# Antibody Fv design against an EthD domain-containing protein from Ceratocystidaceae

Target, an EthD domain-containing protein: MSGTGTFSVSFTYVNDPKASFDLDYYLKTHMPLVESKWKEFGLLGYKVVQYDTSDPDNQPPLRVVCISTWKDEASWKNAFAQSCTAAILDDVPNFSSIPVKPYTGIFY

Starting Fv, numbered sequentially along each chain: VH: EVQLVESGGSVVQPGRALRLSCAASGIKVRLSRMYWVRQAPGKGLEWLGVIAAIGDSTYYADSVKGRFTISRDNSKNTLYLQMNSLRIEDTAVYYCAKLLGGGPEHRHNTAVWGQGTTVTVSS VL: QSVLTQPRSVSGSPGQSVTISCTGTSSLNLGGYDVSWYQQHPGKAPKFMIYDDSKRASGVPDRFSGSKSGNTASLIISGLQAEDEADYYCSSLISLSDLVFGGGTQLTVL

Modelled complex:
Amino acid sequence: MSGTGTFSVSFTYVNDPKASFDLDYYLKTHMPLVESKWKEFGLLGYKVVQYDTSDPDNQPPLRVVCISTWKDEASWKNAFAQSCTAAILDDVPNFSSIPVKPYTGIFY
Amino acid sequence: EVQLVESGGSVVQPGRALRLSCAASGIKVRLSRMYWVRQAPGKGLEWLGVIAAIGDSTYYADSVKGRFTISRDNSKNTLYLQMNSLRIEDTAVYYCAKLLGGGPEHRHNTAVWGQGTTVTVSS
Amino acid sequence: QSVLTQPRSVSGSPGQSVTISCTGTSSLNLGGYDVSWYQQHPGKAPKFMIYDDSKRASGVPDRFSGSKSGNTASLIISGLQAEDEADYYCSSLISLSDLVFGGGTQLTVL
Repeated sequence: MSGTGTFSVSFTYVNDPKASFDLDYYLKTHMPLVESKWKEFGLLGYKVVQYDTSDPDNQPPLRVVCISTWKDEASWKNAFAQSCTAAILDDVPNFSSIPVKPYTGIFY
Repeated sequence: EVQLVESGGSVVQPGRALRLSCAASGIKVRLSRMYWVRQAPGKGLEWLGVIAAIGDSTYYADSVKGRFTISRDNSKNTLYLQMNSLRIEDTAVYYCAKLLGGGPEHRHNTAVWGQGTTVTVSS
Repeated sequence: QSVLTQPRSVSGSPGQSVTISCTGTSSLNLGGYDVSWYQQHPGKAPKFMIYDDSKRASGVPDRFSGSKSGNTASLIISGLQAEDEADYYCSSLISLSDLVFGGGTQLTVL
């Protein structure tokens, strides 16, 4: 986790009871692919949160979030526009039945 | 097991509009970067445009920008190409495709084309 | 015109090897991008053959191989067979949104 003012992109997957998400594939295959493609374009690191869905009375709106840290917003925009980003996005159906939704932000 | 089936190709006069459909099975169009590509008689493959896997962003080749619109209906798992102000030079076989963006060795590196649908623009 | 240059035609005899080249223009250094190859028989949709410059797609015979050196990618077909007679296209994604195709090469097996 980086300090205050650091640029972040959160890659979110909603908690849809009919959706599937393969966390083992995500951690062992997808995220290494992401690092291999985006590290040279300013990806500094990431952490993955899997939310607790075991309580039927307290269901989270998100199932999984990847919180990534970037050199700056310009680096993120440049990385996303690269041809290699297609390989990352094309991999999503191999672990998720729902689309990823990214959100940009700033760490405090 | 992934299949793409185009339909809607027809003979039309210049200036008319036509909508092509691409029915998908084995993939979800809402999860996929999806392309339209055409091939004029005796010519090579020409990229027309793409719809993003995130949001509804679309990008087009200059030759069709402003005249063609890509959309999808996720509930029908179907991709569309709306073609307006058709010209004789738009005569081609039209393909929808899921194409690779490259990457390291993974089992998901594959590309799929439909069989094509023919559009003929003539007076 | 295409930013990827291919010869218009190549030919070979059964059992020989042929090479089909794909060269970037002065405005496109192909060394920075991954190249795919497609085969197209007359009246058929393109078939996916090679990705990432050199990797064969599933089900493609090992007599098909790809390479890239500098600004030129190559599709190499060894042990030519009559069924290899087709058009061949190189392709590259040069940004997330921009896809380019070579002009195509007609392979004749004599």

All structures were computer models, and their effects on binding were predicted rather than measured.

## Heavy I54V

The first candidate shortened heavy I54 in CDR-H2, which lay against target F80, L89, V100 and P102. Predicted affinity was essentially unchanged, and the starting design remained the current lead. Valine kept L89 and P102 but let go of F80 and V100, while light Y33 gained contact with target S83. A smaller branched side chain apparently served this hydrophobic patch equally well.

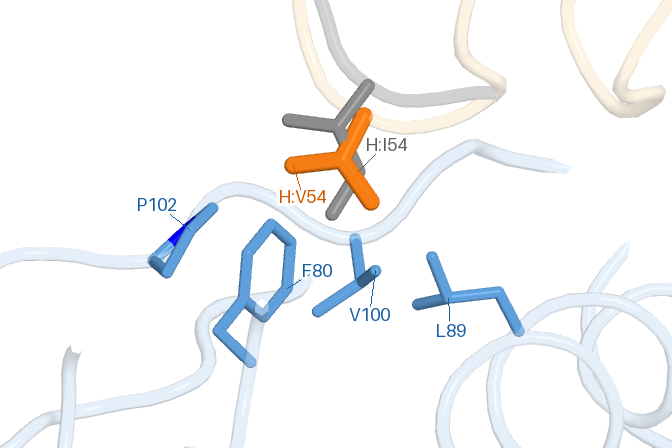
Heavy I54V with target F80, L89, V100 and P102, showing the old side chain in gray, the new one in orange and target residues in blue. Dashes in these pictures mark polar contacts in a single prediction; the discussion ignores those that don't recur across predictions.

## Heavy A53S

Heavy A53, also in CDR-H2, only grazed target P99. With serine there, the modelled interaction got stronger, and this candidate became the current lead. S53 brushed target L89 as well as P99. Its hydroxyl may have steadied the loop, but such faint contacts did not explain the gain.

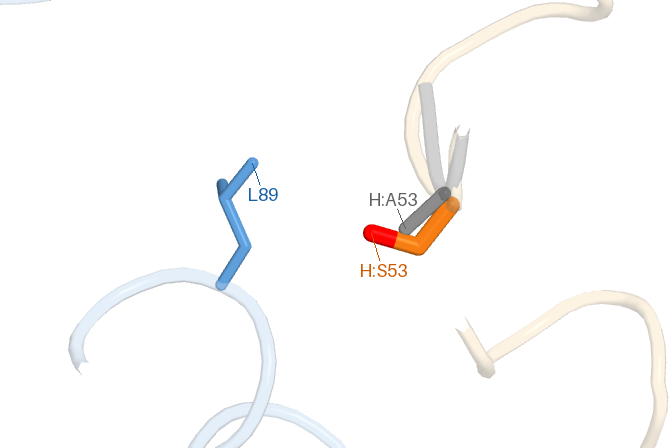
Heavy A53S beside target L89.

## Heavy R107P

Heavy R107 in CDR-H3 had no lasting contact with the target. Replacing it with proline had a neutral predicted effect, and the swap was not kept. Proline made no steady contact either, suggesting that the charge was dispensable and the loop could accept a stiffer backbone.

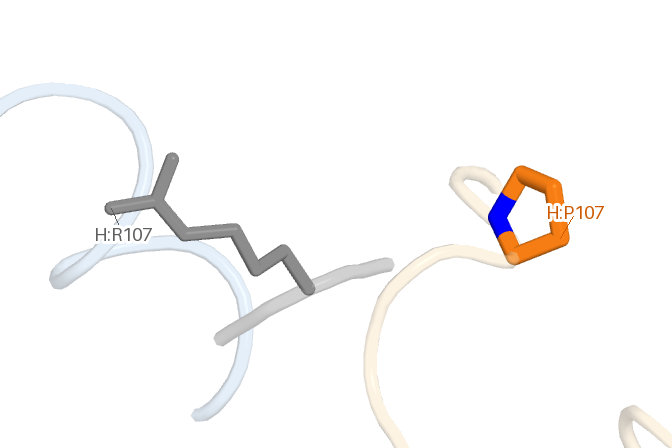
Heavy R107P, with the old binder laid onto the new pose and no target residue close enough to draw.

## Heavy I54V + L100Y

This candidate combined valine at heavy I54, which touched target F80, L89, V100 and P102, with tyrosine at heavy L100, a CDR-H3 residue that skimmed target D90. Predicted affinity increased, and both swaps entered the current lead.

V54 again held only L89 and P102, and Y100 had no steady target contact. Nearby, heavy K98 formed a salt bridge with target D90 and heavy H106 a hydrogen bond to target N94, while heavy G101 lost its backbone hydrogen bond to D90. Since I54V alone had been neutral, tyrosine may have helped by repositioning CDR-H3, though it was never tested alone.

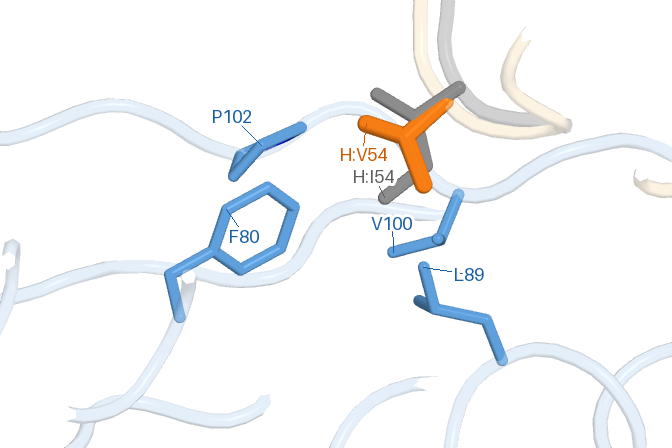
Heavy I54V with target F80, L89, V100 and P102.

## Heavy R30G + Y100P

Heavy R30 in CDR-H1 donated a hydrogen bond to the backbone of target S97, whereas heavy Y100 had no regular partner on the target. The glycine and proline candidate was predicted to bind worse and was dropped.

G30 merely brushed target P99, and heavy L31 lost target P93. P100 grazed target D90, and heavy G101 regained its backbone bond to that residue. Either a looser CDR-H1 or a proline-constrained CDR-H3 could have been responsible, and this pair could not separate the two.

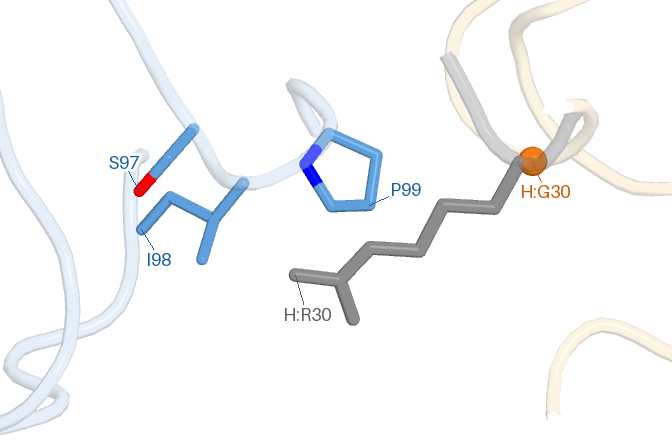
Heavy R30G with target S97, I98 and P99.

## Heavy R33A + light L93W

Heavy R33 in CDR-H1 rested on target A86 and formed a salt bridge with target D90, while light L93 in CDR-L3 leaned on target S83. Swapping them for alanine and tryptophan had a strongly negative predicted effect, so the current lead stood.

The candidate could not be placed reliably on the target, leaving its contacts unknown. Alanine cannot pair with an aspartate's charge, and tryptophan may have been too large beside the S83 helix. Both explanations were plausible, but neither swap was tried alone.

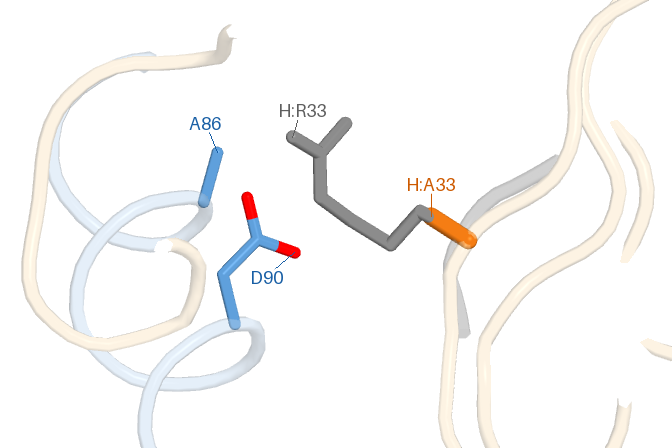
Heavy R33A with target A86 and D90, the variant laid onto the earlier design's pose.

## Light S95A

Light S95 in CDR-L3 sat in loose contact with target A81, Q82 and S83. Predicted affinity held steady with alanine, and serine was retained. A95 skimmed the same residues, so the hydroxyl probably added little at this edge of the interface.

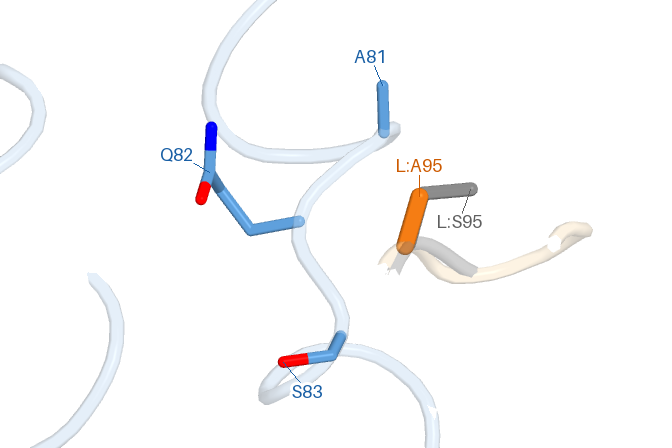
Light S95A with target A81, Q82 and S83.

## Heavy A52L

Heavy A52 in CDR-H2 did not consistently reach the target. The leucine candidate was predicted to bind better and took over as the current lead. L52 had no steady target contact either, so direct contacts did not account for the improvement. It lay near target F80, and its larger nonpolar side chain may have filled space or supported the loop beside that hydrophobic patch.

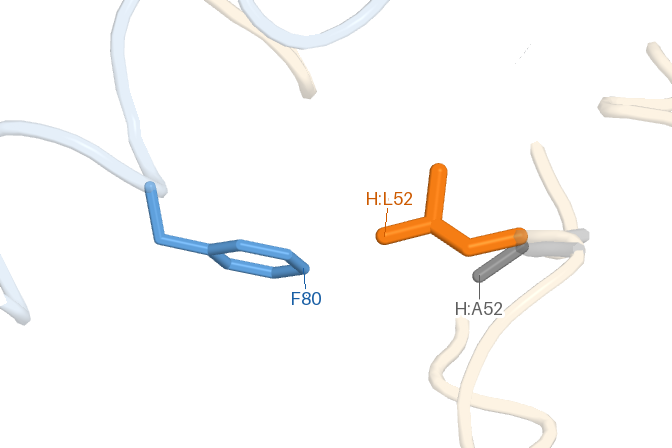
Heavy A52L near target F80.

## Heavy V54L

Heavy V54, in contact with target L89 and P102, was lengthened to leucine. The modelled interaction got weaker, and valine stayed.

L54 reached target F80 and V100 as well, just as isoleucine had, while light L93 lost target S83. Touching more of the patch was therefore no advantage in itself. Isoleucine and valine both branch at the beta carbon, and leucine's different shape may have shifted how the Fv sat on the target.

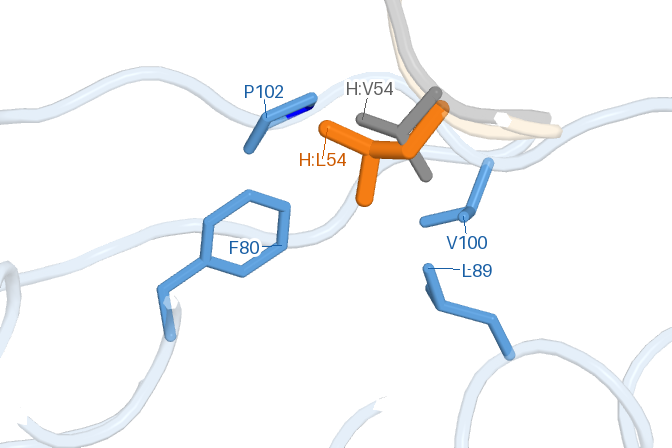
Heavy V54L with target F80, L89, V100 and P102.

## Heavy H108Y + light Y33S

In the current lead, heavy H108 in CDR-H3 lay against target P93, and light Y33 in CDR-L1 just reached target S83. Changing them to tyrosine and serine made little difference to predicted affinity, and neither swap was adopted.

Y108 kept the P93 contact, light S33 had no steady partner, and heavy H106 settled against target D90. Either ring seemed able to cover the proline, and the light-chain tyrosine looked dispensable, although opposing effects could have cancelled.

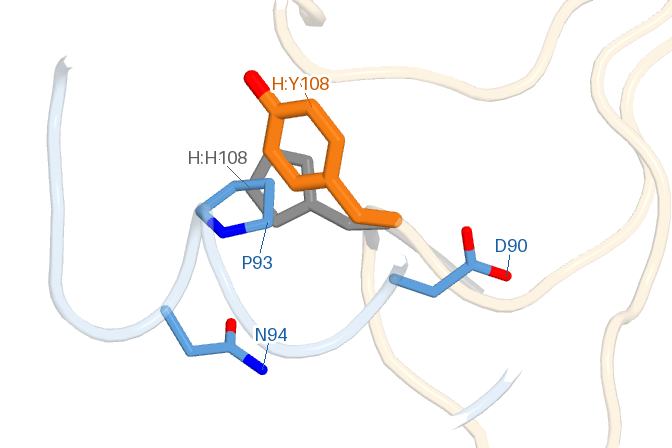
Heavy H108Y with target D90, P93 and N94.

## Heavy G55L + light L96I

Heavy G55 in CDR-H2 had no stable target contact. Light L96 in CDR-L3 nestled among target F80, A81, T85, A86 and L89, with a hydrogen bond between its backbone and that of A81. With leucine and isoleucine in their places, the modelled interaction was about as strong, and the current lead was unchanged.

Heavy L55 reached target P102. Light I96 kept A81, T85, A86 and the backbone bond but gave up F80 and L89, while heavy L52 picked up F80. Hydrophobic contact seemed to have been redistributed without net benefit.

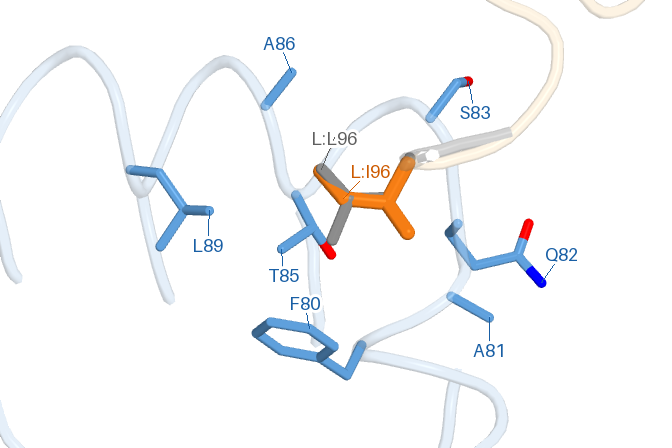
Light L96I with target F80, A81, Q82, S83, T85, A86 and L89.

## Heavy L52Y + L99Y

Tyrosines replaced heavy L52, which lacked a steady target contact, and heavy L99 in CDR-H3, which grazed target D90. Predicted affinity decreased sharply, and the candidate was discarded.

Y52 reached target L89, and Y99 still only skimmed D90. Meanwhile heavy K98 lost its salt bridge to D90, heavy N109 lost contact with the same residue, and light L96 lost L89. One or both rings probably crowded the space around the target's L89–D90 helix, displacing useful contacts.

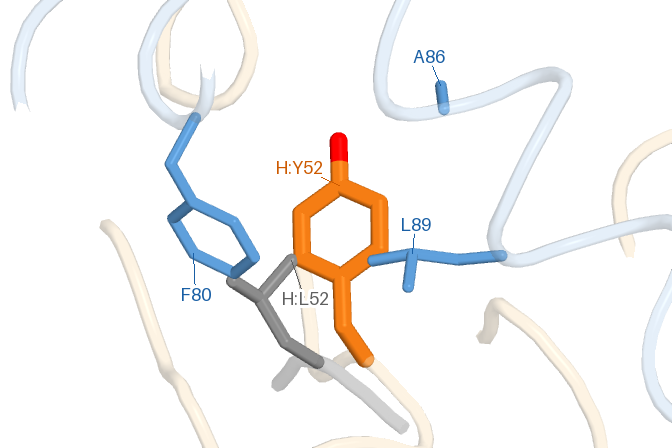
Heavy L52Y with target F80, A86 and L89.

## Heavy R107P + light L96I

This candidate paired proline at heavy R107, which had no persistent target contact, with isoleucine at light L96, which touched target F80, A81, T85, A86 and L89. It was predicted to bind about as well as the current lead and was not carried forward.

P107 stayed clear of the target. I96 again kept A81, T85, A86 and the backbone bond, with heavy L52 covering F80. At target D90, heavy G101 regained its hydrogen bond as heavy N109 lost contact. These exchanges appeared to balance, consistent with both swaps' earlier showings.

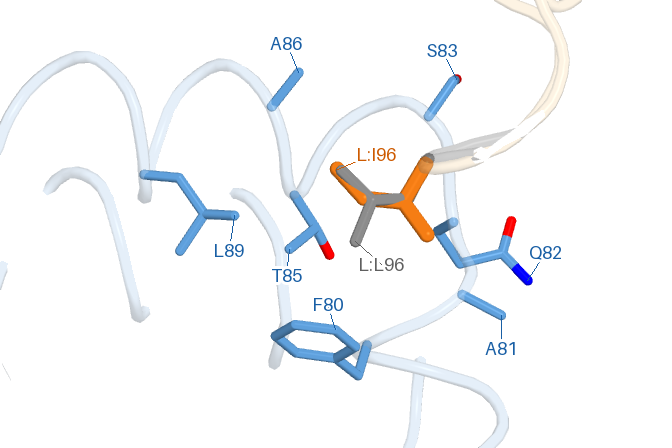
Light L96I with target F80, A81, Q82, S83, T85, A86 and L89.

## Heavy R30G

Here glycine alone replaced heavy R30, which hydrogen-bonded to the backbone of target S97 and lay against target P99. The predicted effect was negligible, and arginine remained.

G30 lost the bond and kept only a faint touch on P99, so the arginine's contacts were apparently worth little. This pointed to Y100P, or the combination, as the cause of the earlier R30G + Y100P decline, although the current lead had since acquired heavy A52L.

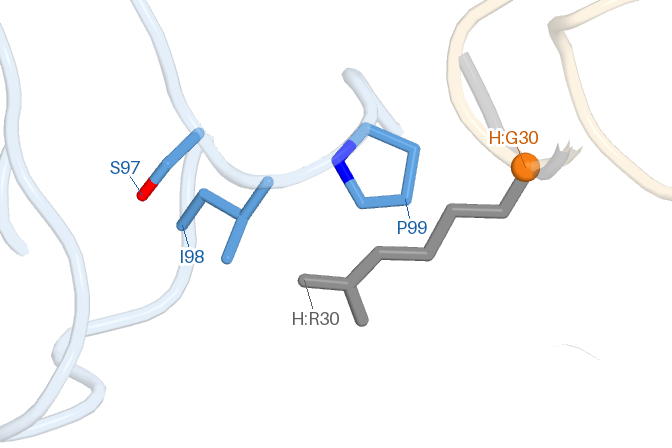
Heavy R30G with target S97, I98 and P99.

## Light L96F

Phenylalanine was placed at light L96, whose leucine spanned target F80, A81, T85, A86 and L89 and bonded to the A81 backbone. The predicted effect was negative, so leucine was kept.

F96 retained F80, A81 and T85 and added a backbone bond to target Q82, but lost A86 and L89. Heavy L52 gained target F80, and heavy H106 gained target D90. Isoleucine had also given up L89 in candidates with no predicted penalty, so the likelier problem was a rigid ring that could not settle against A86.

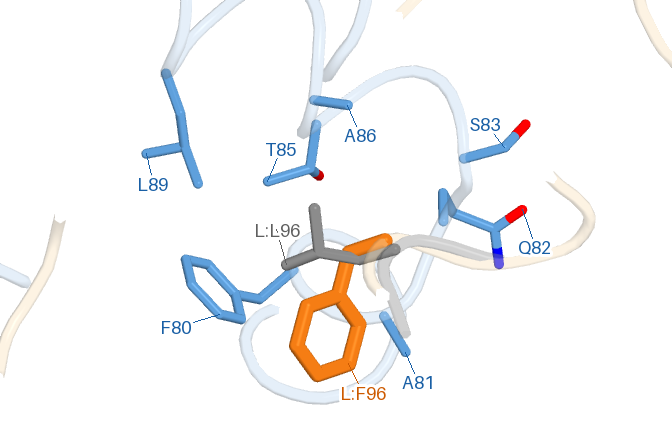
Light L96F with target F80, A81, Q82, S83, T85, A86 and L89.

## Heavy H106R

Heavy H106 in CDR-H3 made a hydrogen bond to target N94. Arginine left the modelled interaction much as it was, and the swap was set aside.

R106 lost that bond and only brushed target Y25 and N94, forming no salt bridge despite the nearby aspartates. Heavy G101 recovered its backbone bond to target D90, while heavy N109 lost contact there. The loop seemed able to trade one polar contact for another.

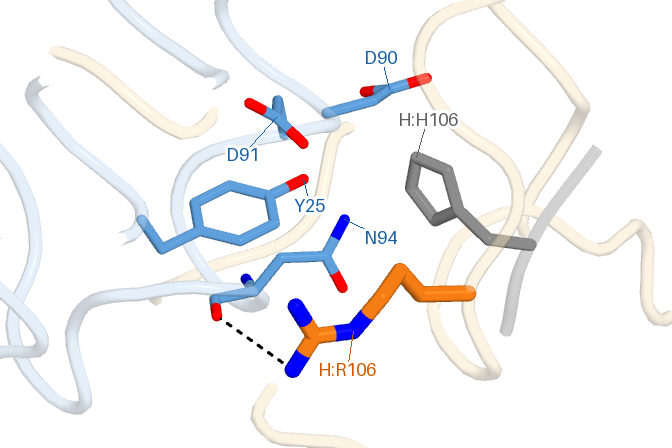
Heavy H106R with target Y25, D90, D91 and N94.

## The resulting design and what the target favored

The best design carried heavy A52L + A53S + I54V + L100Y, with the light chain unchanged. It had a confidently modelled interface and was predicted to bind far better than the start.

Final sequence: VH: EVQLVESGGSVVQPGRALRLSCAASGIKVRLSRMYWVRQAPGKGLEWLGVILSVGDSTYYADSVKGRFTISRDNSKNTLYLQMNSLRIEDTAVYYCAKLYGGGPEHRHNTAVWGQGTTVTVSS VL: QSVLTQPRSVSGSPGQSVTISCTGTSSLNLGGYDVSWYQQHPGKAPKFMIYDDSKRASGVPDRFSGSKSGNTASLIISGLQAEDEADYYCSSLISLSDLVFGGGTQLTVL

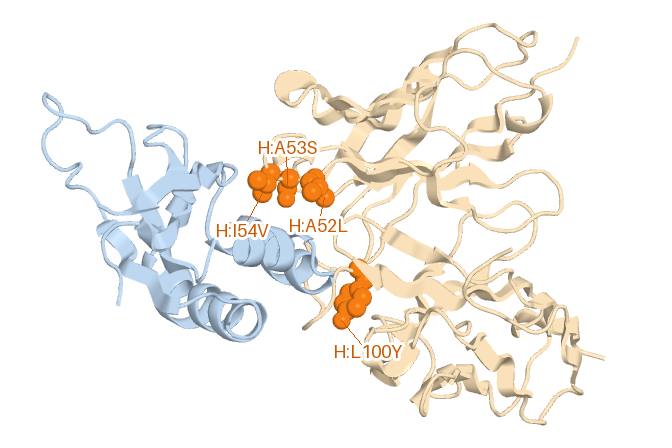
The whole final complex, with the target in pale blue, the binder in pale orange and side chains that differ from the start as orange spheres.

The predictions favored positive charge around target D90, supplied by heavy R33 and K98, with heavy N109 alongside. Both large declines involved removing or losing one of those salt bridges, though each came from a paired swap.

On the hydrophobic surface around target F80, A86, L89 and P102, they favored moderate aliphatic side chains: leucine or isoleucine at light 96, its backbone bonded to target A81, and valine or isoleucine at heavy 54. Heavy L31 covered target P93 and S97–P99, and light L93 met target S83, but neither was varied alone. Leucine at heavy 52, serine at heavy 53 and probably tyrosine at heavy 100 helped with little direct contact. Heavy 30, 106 and 107 and light 95 tolerated the swaps tried.

The predictions argued against leucine at heavy 54, phenylalanine at light 96, the tyrosine pair at heavy 52 and 99, heavy R33A with light L93W, and probably proline at heavy 100. Overall, they favored a close aliphatic fit and intact charge pairing at target D90 over added aromatic bulk against the helix.